# Mutating a nanobody against an ABM domain-containing protein

The target is an ABM domain-containing protein from Actinomycetota.

Target sequence: MVITAIFEAKPGKADQLRKELENGARQSWQEAGVLSYAVHELSDKPGVFMNIEVYRDEDAFKSHLDSPHVKAFLGMLDDLLANPLTVYQARALFAGENPKSSI

Starting nanobody sequence: QVQLQESGGGLVQAGGSLRLSCTTSGRLLFFYYVSWFRQAPGEEREFVGAIRLEDDSTYYADSVKGRFTISRDNAKNTFYLQMNSLKTEDTAVYYCAAGFVYGGPRRARMYNYWGQGTQVTVSS

Folding the sequences together gives this model.
């Protein structure tokens, strides 16, 4: 199960958001239900970030959202984000057909 | 993108009832909230109530608790605001909103998607 999350920092908050995203990634890598967790900054929009996340299933994502480190991170976002957090949920297509078909 | 459309607004006498509907363009994700806000002229949008889609938990502003009820019909991708015991103070444009909410459901700024609004007028 694929999650794409888009974070747009408030003016002057991009460095802090980048650091909190790094901290979140390092903790997410320790979760067995997280198969991939990658943080990106948009090339033409500094301070806007995009996570591409792969979970074993929907229950793994629910457990991730309920974890203490995610709750703490989400609690900071009101102070860090200029716009509402955008989250997409997607099903992987053609996964496992080729090494390049999987994230 | 997610699209929301409110309907069911109108004129009603104080003490009366009205049911608002919010139809979504498709099934919303399980981790979303759907919320109702209202705005009287010259005022900021005020939280009315919310439903958490994961578990159907509901939350209400103190001013409407016990009088208003949120429900949904998944087959129709529709959310309802049942408004009972209406007061003149309930007169406003009512909006539905949806999104992933991370600072609690009560803040309008937390919602990505908004309907156009439907007018509710309560006459004495």
């Amino acid at each position: 199960m694929v999650i794409t999350a888009i974070f747009e920092a408030k003016p002057g908050k991009a460095d802090q958001l980048r650091k909190e995203l790094e901290n979140g990634a390092r903790q997410s890598w320790q979760e067995a239900g997280v198969l991939s967790y990658a943080v990106h900054e948009l090339s033409d929009k500094p301070g806007v970030f995009m996570n591409i996340e792969v979970y074993r299933d929907e229950d793994a994502f629910k457990s991730h959202l309920d974890s203490p480190h995610v709750k703490a991170f989400l609690g900071m976002l009101d102070d860090l984000l200029a716009n509402p957090l955008t989250v997409y949920q997607a099903r992987a297509l053609f996964a496992g057909e080729n090494p390049k078909s999987s994230i | 993108q997610v699209q929301l459309q409110e309907s069911g607004g109108g004129l009603v006498q104080a003490g009366g009832s009205l049911r608002l509907s919010c139809t979504t363009s498709g099934r919303l994700l399980f981790f979303y909230y759907v919320s109702w806000f209202r705005q009287a002229p010259g005022e900021e949008r005020e939280f009315v109530g919310a439903i958490r889609l994961e578990d159907d938990s509901t939350y209400y502003a103190d001013s409407v608790k016990g009088r208003f009820t949120i429900s949904r019909d998944n087959a129709k991708n529709t959310f309802y605001l049942q408004m009972n015991s209406l007061k003149t103070e309930d007169t406003a444009v009512y909006y539905c909103a949806a999104g992933f909410v991370y600072g609690g459901p009560r803040r309008a700024r937390m919602y990505n998607y908004w309907g156009q609004g439907t007018q509710v007028t309560v006459s004495s």

All structures and binding outcomes described here are computed predictions, not measurements.

## CDR3 and the target's leucines

Round 1 applies Y102I/N112F to the starting design, our current lead. In the binder's CDR3 loop, Tyr102 rests against target Leu74, Leu77 and Leu85, while Asn112 hydrogen-bonds to the backbone of target Pro84 and Leu85. With these mutations, predicted affinity decreases sharply. The variant has no reliable bound position, so its contacts cannot tell us which mutation is responsible.

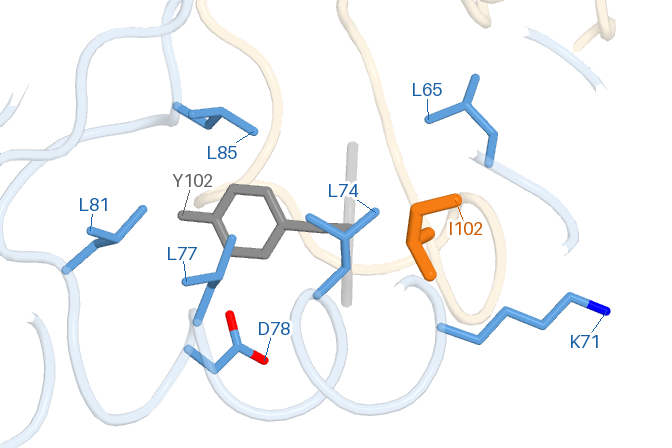
Y102I is shown with the old side chain gray, the new one orange and target residues, including Leu74, Leu77 and Leu85, blue. Dashes in these pictures mark polar contacts in a single prediction; the discussion ignores those that don't recur across predictions.

## The target's helices

Round 2 tries E54I in CDR2. Binder Glu54 forms a salt bridge with target Lys62 but also lies near the like-charged target Asp66. The variant roughly matches the current lead in predicted binding and is not kept. Ile54 still touches Lys62, and new contacts elsewhere include a salt bridge from binder Arg52 to Asp66. The gains may simply offset the lost attraction.

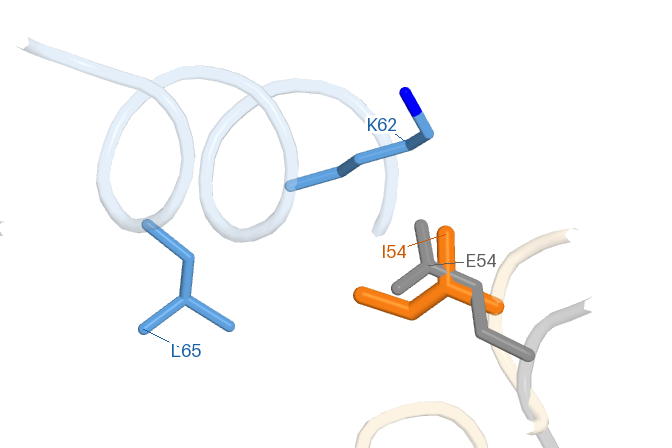
E54I is shown beside target Lys62 and Leu65.

Round 3 makes F30R in CDR1, where Phe30 lies against target Glu58 and Phe61. Modelled binding stays about level, and the lead is unchanged. Arg30 forms salt bridges with target Glu58 and Asp59 but leaves Phe61, and the neighboring binder Phe31 changes some of its partners. Charge pairing seems to replace nonpolar contact with no net benefit.

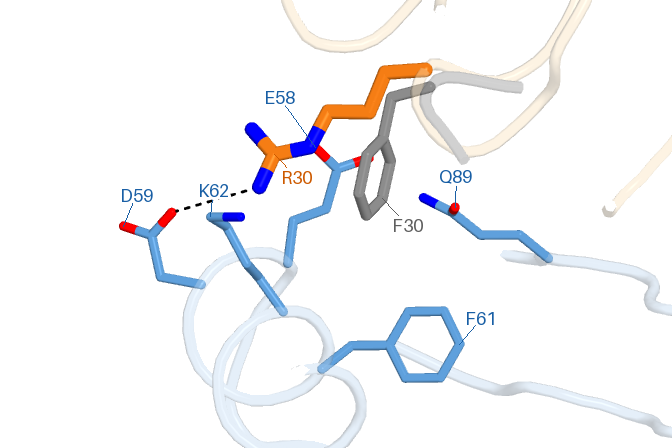
F30R is shown with target Glu58, Asp59 and Phe61.

Round 4 tests Y102R, replacing the tyrosine that sits on target Leu74, Leu77 and Leu85. The result is a large loss of predicted affinity. No dependable complex emerges, plausibly because a charged group is costly to bury among leucines.

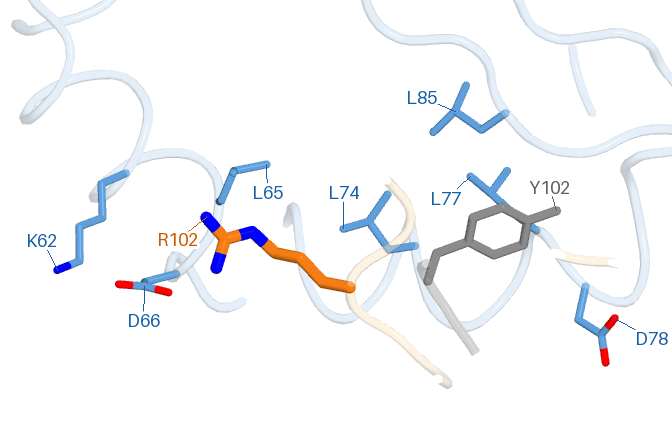
Y102R is overlaid on the earlier design's pose, near target Leu74, Leu77 and Leu85.

## CDR1 and CDR3

Round 5 combines Y33T/G104N, at two binder positions with no steady hold on the target. With this pair, affinity is expected to increase, and the variant becomes the current lead. Neither new residue makes a steady contact either. Elsewhere, binder Tyr102 reaches target Asp78 and binder Asn112 hydrogen-bonds to target Thr86, while binder Arg109 and Met110 lose some contact with Asp78. The effect may be indirect, as the contacts do not clearly explain it.

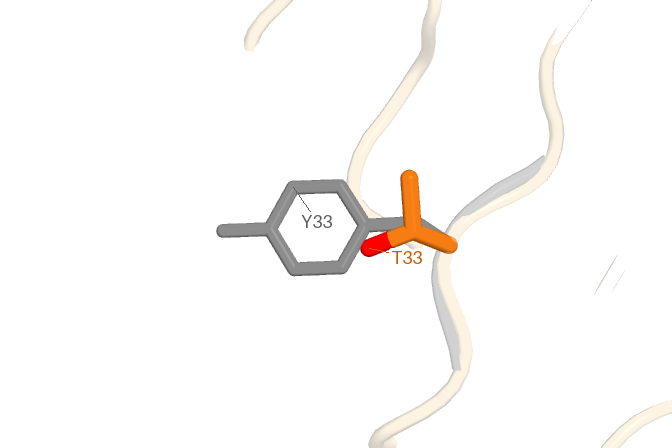
Y33T is shown with no target residue near enough to draw.

Round 6 introduces F31I/Y32M/N112F. Binder Phe31 touches target Ile3, Phe61 and Val87, binder Tyr32 hydrogen-bonds to the Val87 backbone, and binder Asn112 meets target Pro84 and Thr86. This variant falls far short of the current lead in predicted binding. It cannot be placed on the target with confidence. N112F is shared with round 1, which makes it a suspect, but neither round isolates it.

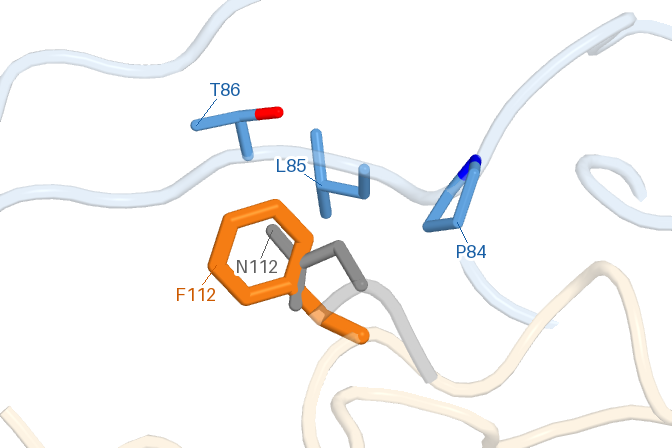
N112F is shown beside target Pro84, Leu85 and Thr86.

Round 7 alters CDR3 with V101P/Y102G/P105I. Val101 and Pro105 have no steady target partners, whereas Tyr102 now touches target Leu74, Leu77, Asp78, Leu81 and Leu85. Predicted binding rises, and all three mutations are carried forward. Gly102 only grazes Leu74, and Pro101 and Ile105 make no lasting contact. However, binder Asn104 and Arg109 gain hydrogen bonds to the backbone of target Leu74 and Asp78, respectively. Moving a proline and adding a glycine may let the loop settle differently, and in this setting the tyrosine ring is dispensable.

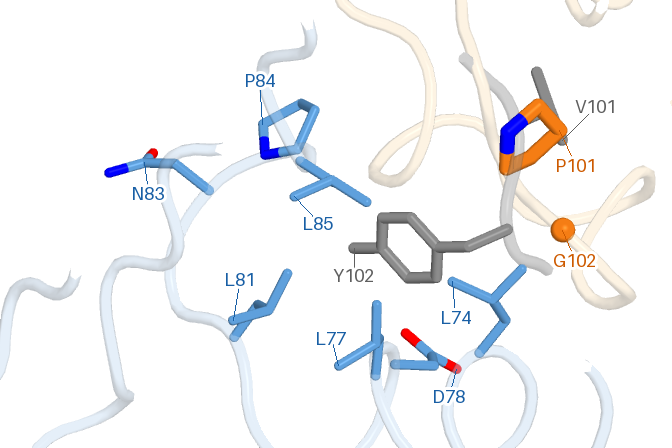
Y102G and V101P are shown with target Leu74, Leu77, Asp78 and Leu85.

## CDR1 at target Phe61, Val87 and Gln89

Round 8 makes F31L. In the current lead, binder Phe31 lies against target Phe61, Leu65, Val87 and Gln89. The mutation brings a loss of predicted affinity and is set aside. Leu31 keeps only Phe61, and binder Phe100 loses touch with target Leu65. Leucine is hydrophobic, but probably too small to span this surface between helix and strand.

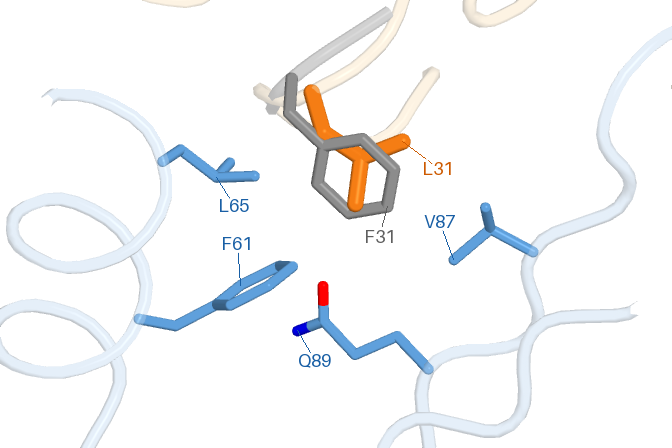
F31L is shown among target Phe61, Leu65, Val87 and Gln89.

Round 9 tries F31W, replacing the same phenylalanine on the same patch. With tryptophan here, computed affinity increases, and this variant becomes the current lead. Trp31 retains target Phe61, Val87 and Gln89 and adds a hydrogen bond to Gln89, while binder Phe30 takes over the contact with target Leu65. The indole likely suits the site because it offers both a broad aromatic face and a hydrogen-bond donor.

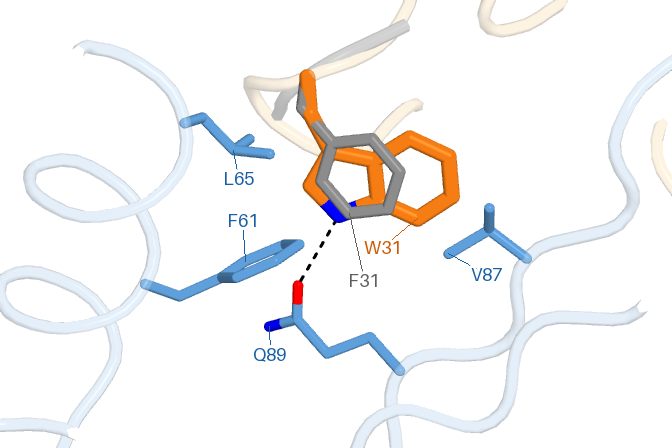
F31W is shown among target Phe61, Leu65, Val87 and Gln89.

Round 10 pairs L29P/W31F. Binder Leu29 leans on target Gln89, the residue to which Trp31 hydrogen-bonds. The nanobody carrying this pair is predicted to underperform the current lead. Pro29 hardly reaches Gln89, and Phe31 makes broad contact but lacks the hydrogen bond. This agrees with the preference for tryptophan in round 9, although the proline may add a cost of its own.

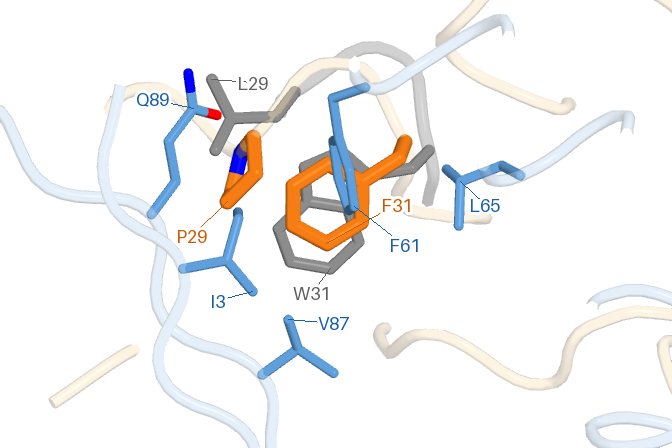
W31F and L29P are shown with target Ile3, Phe61, Val87 and Gln89.

## Around target Asp78 and across the interface

Round 11 makes W31I/N104Y/R109W. Binder Trp31 covers target Phe61, Val87 and Gln89, and binder Asn104 bonds to the backbone of target Leu74. Binder Arg109, though close to the positive target Lys10, forms a salt bridge with target Asp78 and hydrogen-bonds to the backbone of Asp78, Leu81 and Ala82. The predicted loss of affinity is large. No trustworthy bound arrangement remains, and with several contact sites changed together, the damage cannot be apportioned.

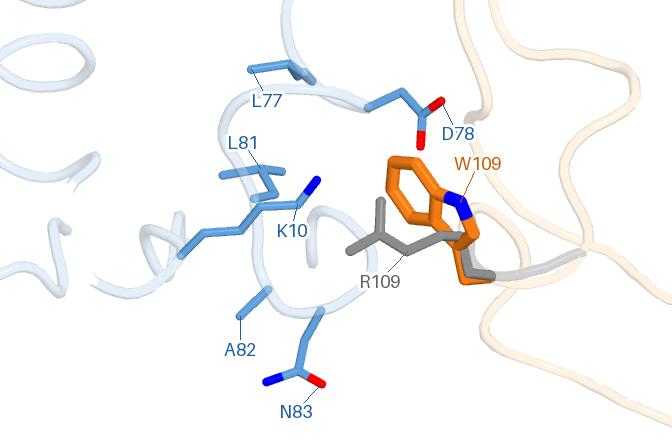
R109W is overlaid on the earlier design's pose, near target Lys10, Asp78, Leu81 and Ala82.

Round 12 tests W31F/N104G/M110F. Binder Trp31 and Asn104 hydrogen-bond to target Gln89 and Leu74, respectively, and binder Met110 rests on target Leu77 and Asp78. With these changes, affinity is expected to decrease steeply. Phe110 keeps methionine's partners and Phe31 still covers its patch, but the Gln89 bond is gone and Gly104 has no steady contact. The missing polar interactions may explain much of the loss, though a poorer fit at position 110 is also possible.

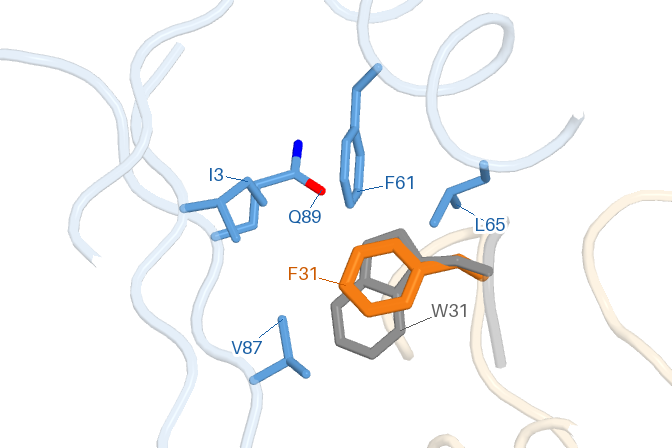
W31F is shown with target Phe61, Leu65, Val87 and Gln89.

Round 13 spreads L29P/E54R/N104S over all three CDRs. Leu29 touches target Gln89, Glu54 lies against target Lys62 near Asp66, and Asn104 meets target Leu74 and Asp78. Modelled binding drops. Arg54 gains a salt bridge with Asp66, but Pro29 leaves Gln89 and binder Trp31 loses its hydrogen bond there. Ser104 keeps only the Asp78 contact, while binder Gly103 bonds to the Leu74 backbone instead. Any benefit from the new charge pair appears to be outweighed.

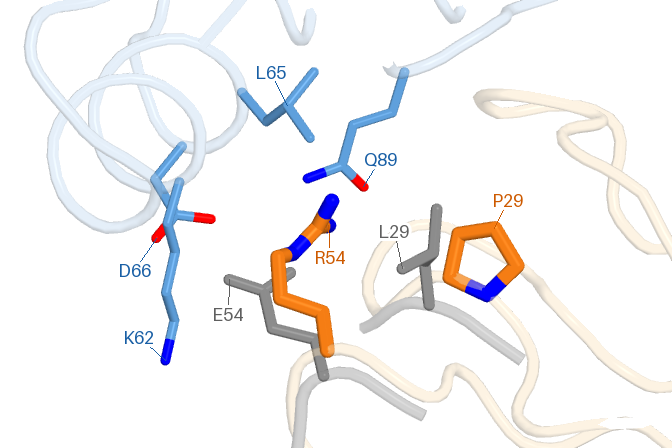
E54R and L29P are shown with target Lys62, Asp66 and Gln89.

## CDR3 along target Leu74 to Pro84

Round 14 applies N104R/R109P/M110G. All three original binder residues contact target Asp78, and Asn104 and Arg109 also bond to the target's backbone. The variant shows a loss of predicted affinity. Pro109 and Gly110 merely brush the target, while Arg104 lies along target Leu77, Asp78 and Leu81 and hydrogen-bonds to the Asn83 backbone. The new arginine may partly stand in for the one removed.

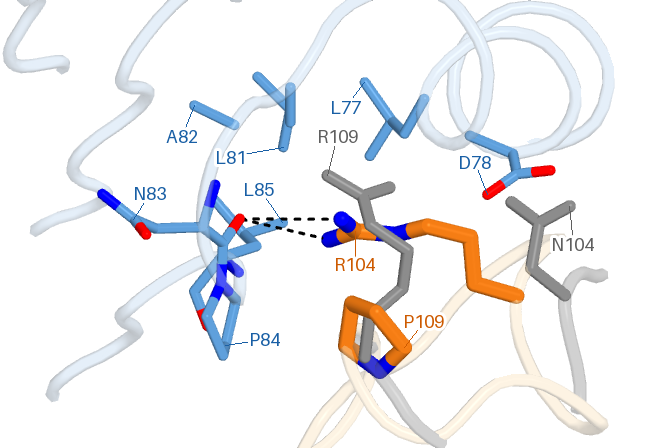
N104R and R109P are shown with target Asp78, Leu81, Asn83 and Pro84.

Round 15 combines E54H/R109N. Binder Glu54 sits by target Lys62 and Asp66, and binder Arg109 holds target Asp78, Leu81 and Ala82. Given this pair, predicted binding drops a long way. His54 keeps the Lys62 contact and hydrogen-bonds to Asp66, but Asn109 only skims target Asp78, Asn83 and Pro84. Since position 54 tolerates a change in round 2, the short, neutral side chain at 109 is the likelier cause.

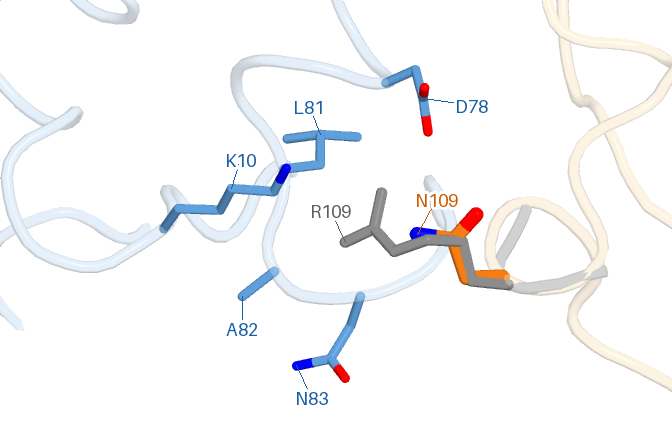
R109N is shown with target Lys10, Asp78, Leu81 and Ala82.

Round 16 tests N104Y alone. Binder Asn104 hydrogen-bonds to the backbone of target Leu74 and touches Asp78. The outcome is a loss of predicted affinity. Tyr104 still touches Asp78 but bonds to the backbone of target Gly75 instead, and binder Phe100 loses contact with target Val87. The bulky ring may nudge CDR3 out of its preferred position.

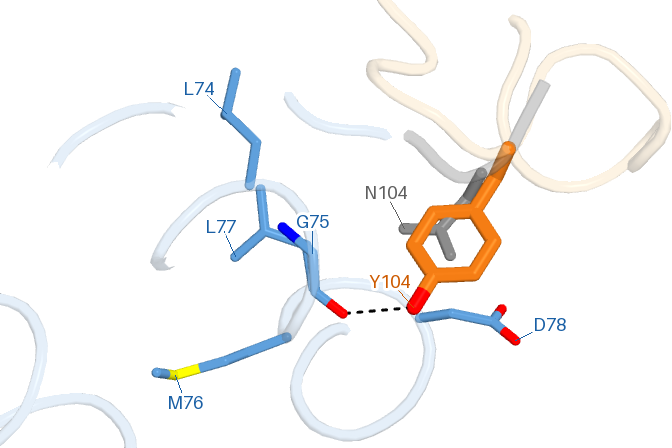
N104Y is shown beside target Leu74, Gly75 and Asp78.

Round 17 makes R109Q/M110W. Binder Arg109 pairs with target Asp78 and the nearby backbone, while binder Met110 covers target Leu77 and Asp78. With both replaced, computed affinity decreases greatly. Trp110 extends to target Leu81 and Pro84 and hydrogen-bonds to Asp78, yet Gln109 scarcely meets the target, and binder Asn104 and Asn112 lose their bonds to its backbone. Extra contact at 110 apparently cannot make up for these losses.

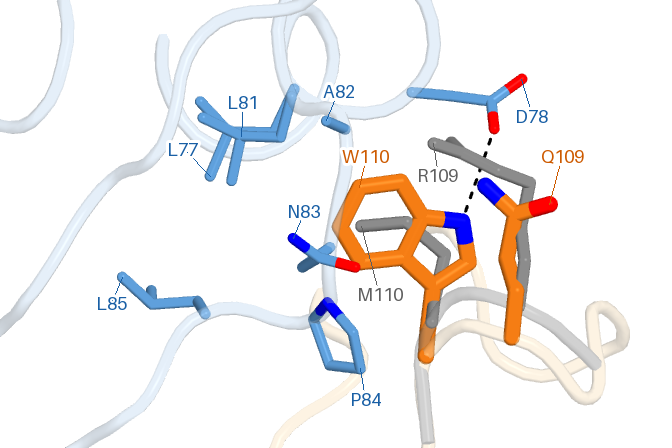
M110W and R109Q are shown with target Leu77, Asp78, Leu81 and Pro84.

Round 18 makes the single mutation R109L, at the arginine that bonds to target Asp78, Leu81 and Ala82. This nanobody is predicted to trail the current lead by a wide margin. Leu109 has only a glancing contact with target Pro84. Its side chain offers neither charge nor hydrogen-bond donors, and the result supports the inference that losing Arg109 also hurts the earlier combinations.

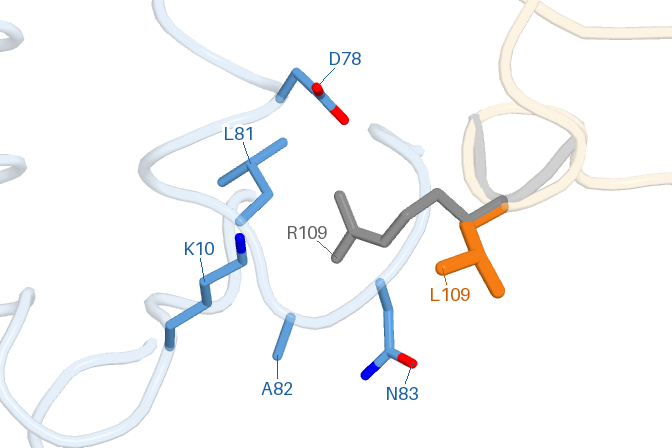
R109L is shown with target Lys10, Asp78, Leu81 and Ala82.

## The whole interface

The best design is the lead from round 9. It carries F31W/Y33T/V101P/Y102G/G104N/P105I, has a confidently modelled interface, and is predicted to bind far better than the start.

Final nanobody sequence: QVQLQESGGGLVQAGGSLRLSCTTSGRLLFWYTVSWFRQAPGEEREFVGAIRLEDDSTYYADSVKGRFTISRDNAKNTFYLQMNSLKTEDTAVYYCAAGFPGGNIRRARMYNYWGQGTQVTVSS

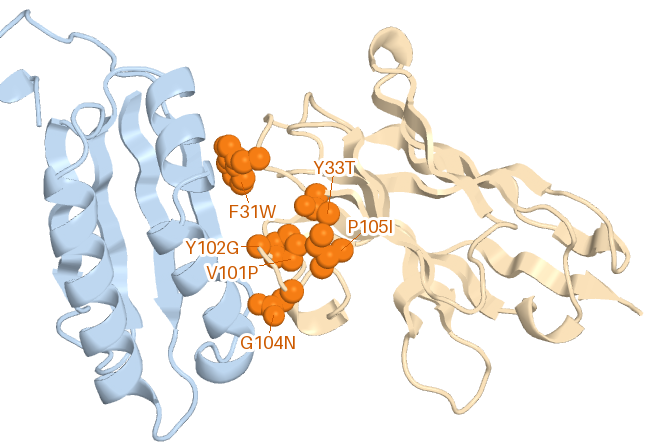
The final complex shows the target in pale blue and the binder in pale orange, with side chains that differ from the start as orange spheres.

In CDR1, the predictions favor a large aromatic residue at position 31, against target Phe61, Val87 and Gln89. Tryptophan ranks above phenylalanine, and phenylalanine above leucine. Binder Phe30 and Phe100 extend the nonpolar contact, the latter over target Leu65, Leu74, Leu85 and Val87, although no round tests Phe100 directly. Binder positions 30 and 54 look more forgiving, accepting arginine and isoleucine, respectively, in the starting design.

In CDR3, the predictions favor Arg109, whose length, charge and donors suit target Asp78 and the backbone just beyond it. They also prefer the compact, polar Asn104, which reaches the backbone of target Leu74, to a bulky tyrosine. Binder Pro101, Gly102 and Ile105 are favored as a group, perhaps for the loop shape they allow, and Thr33 is supported only together with Asn104.

The predictions argue against shrinking binder residue 31, replacing Arg109, or putting arginine at 102 among the target's leucines. Proline at 29 and phenylalanine at 112 also deserve caution, though each appears only alongside other mutations.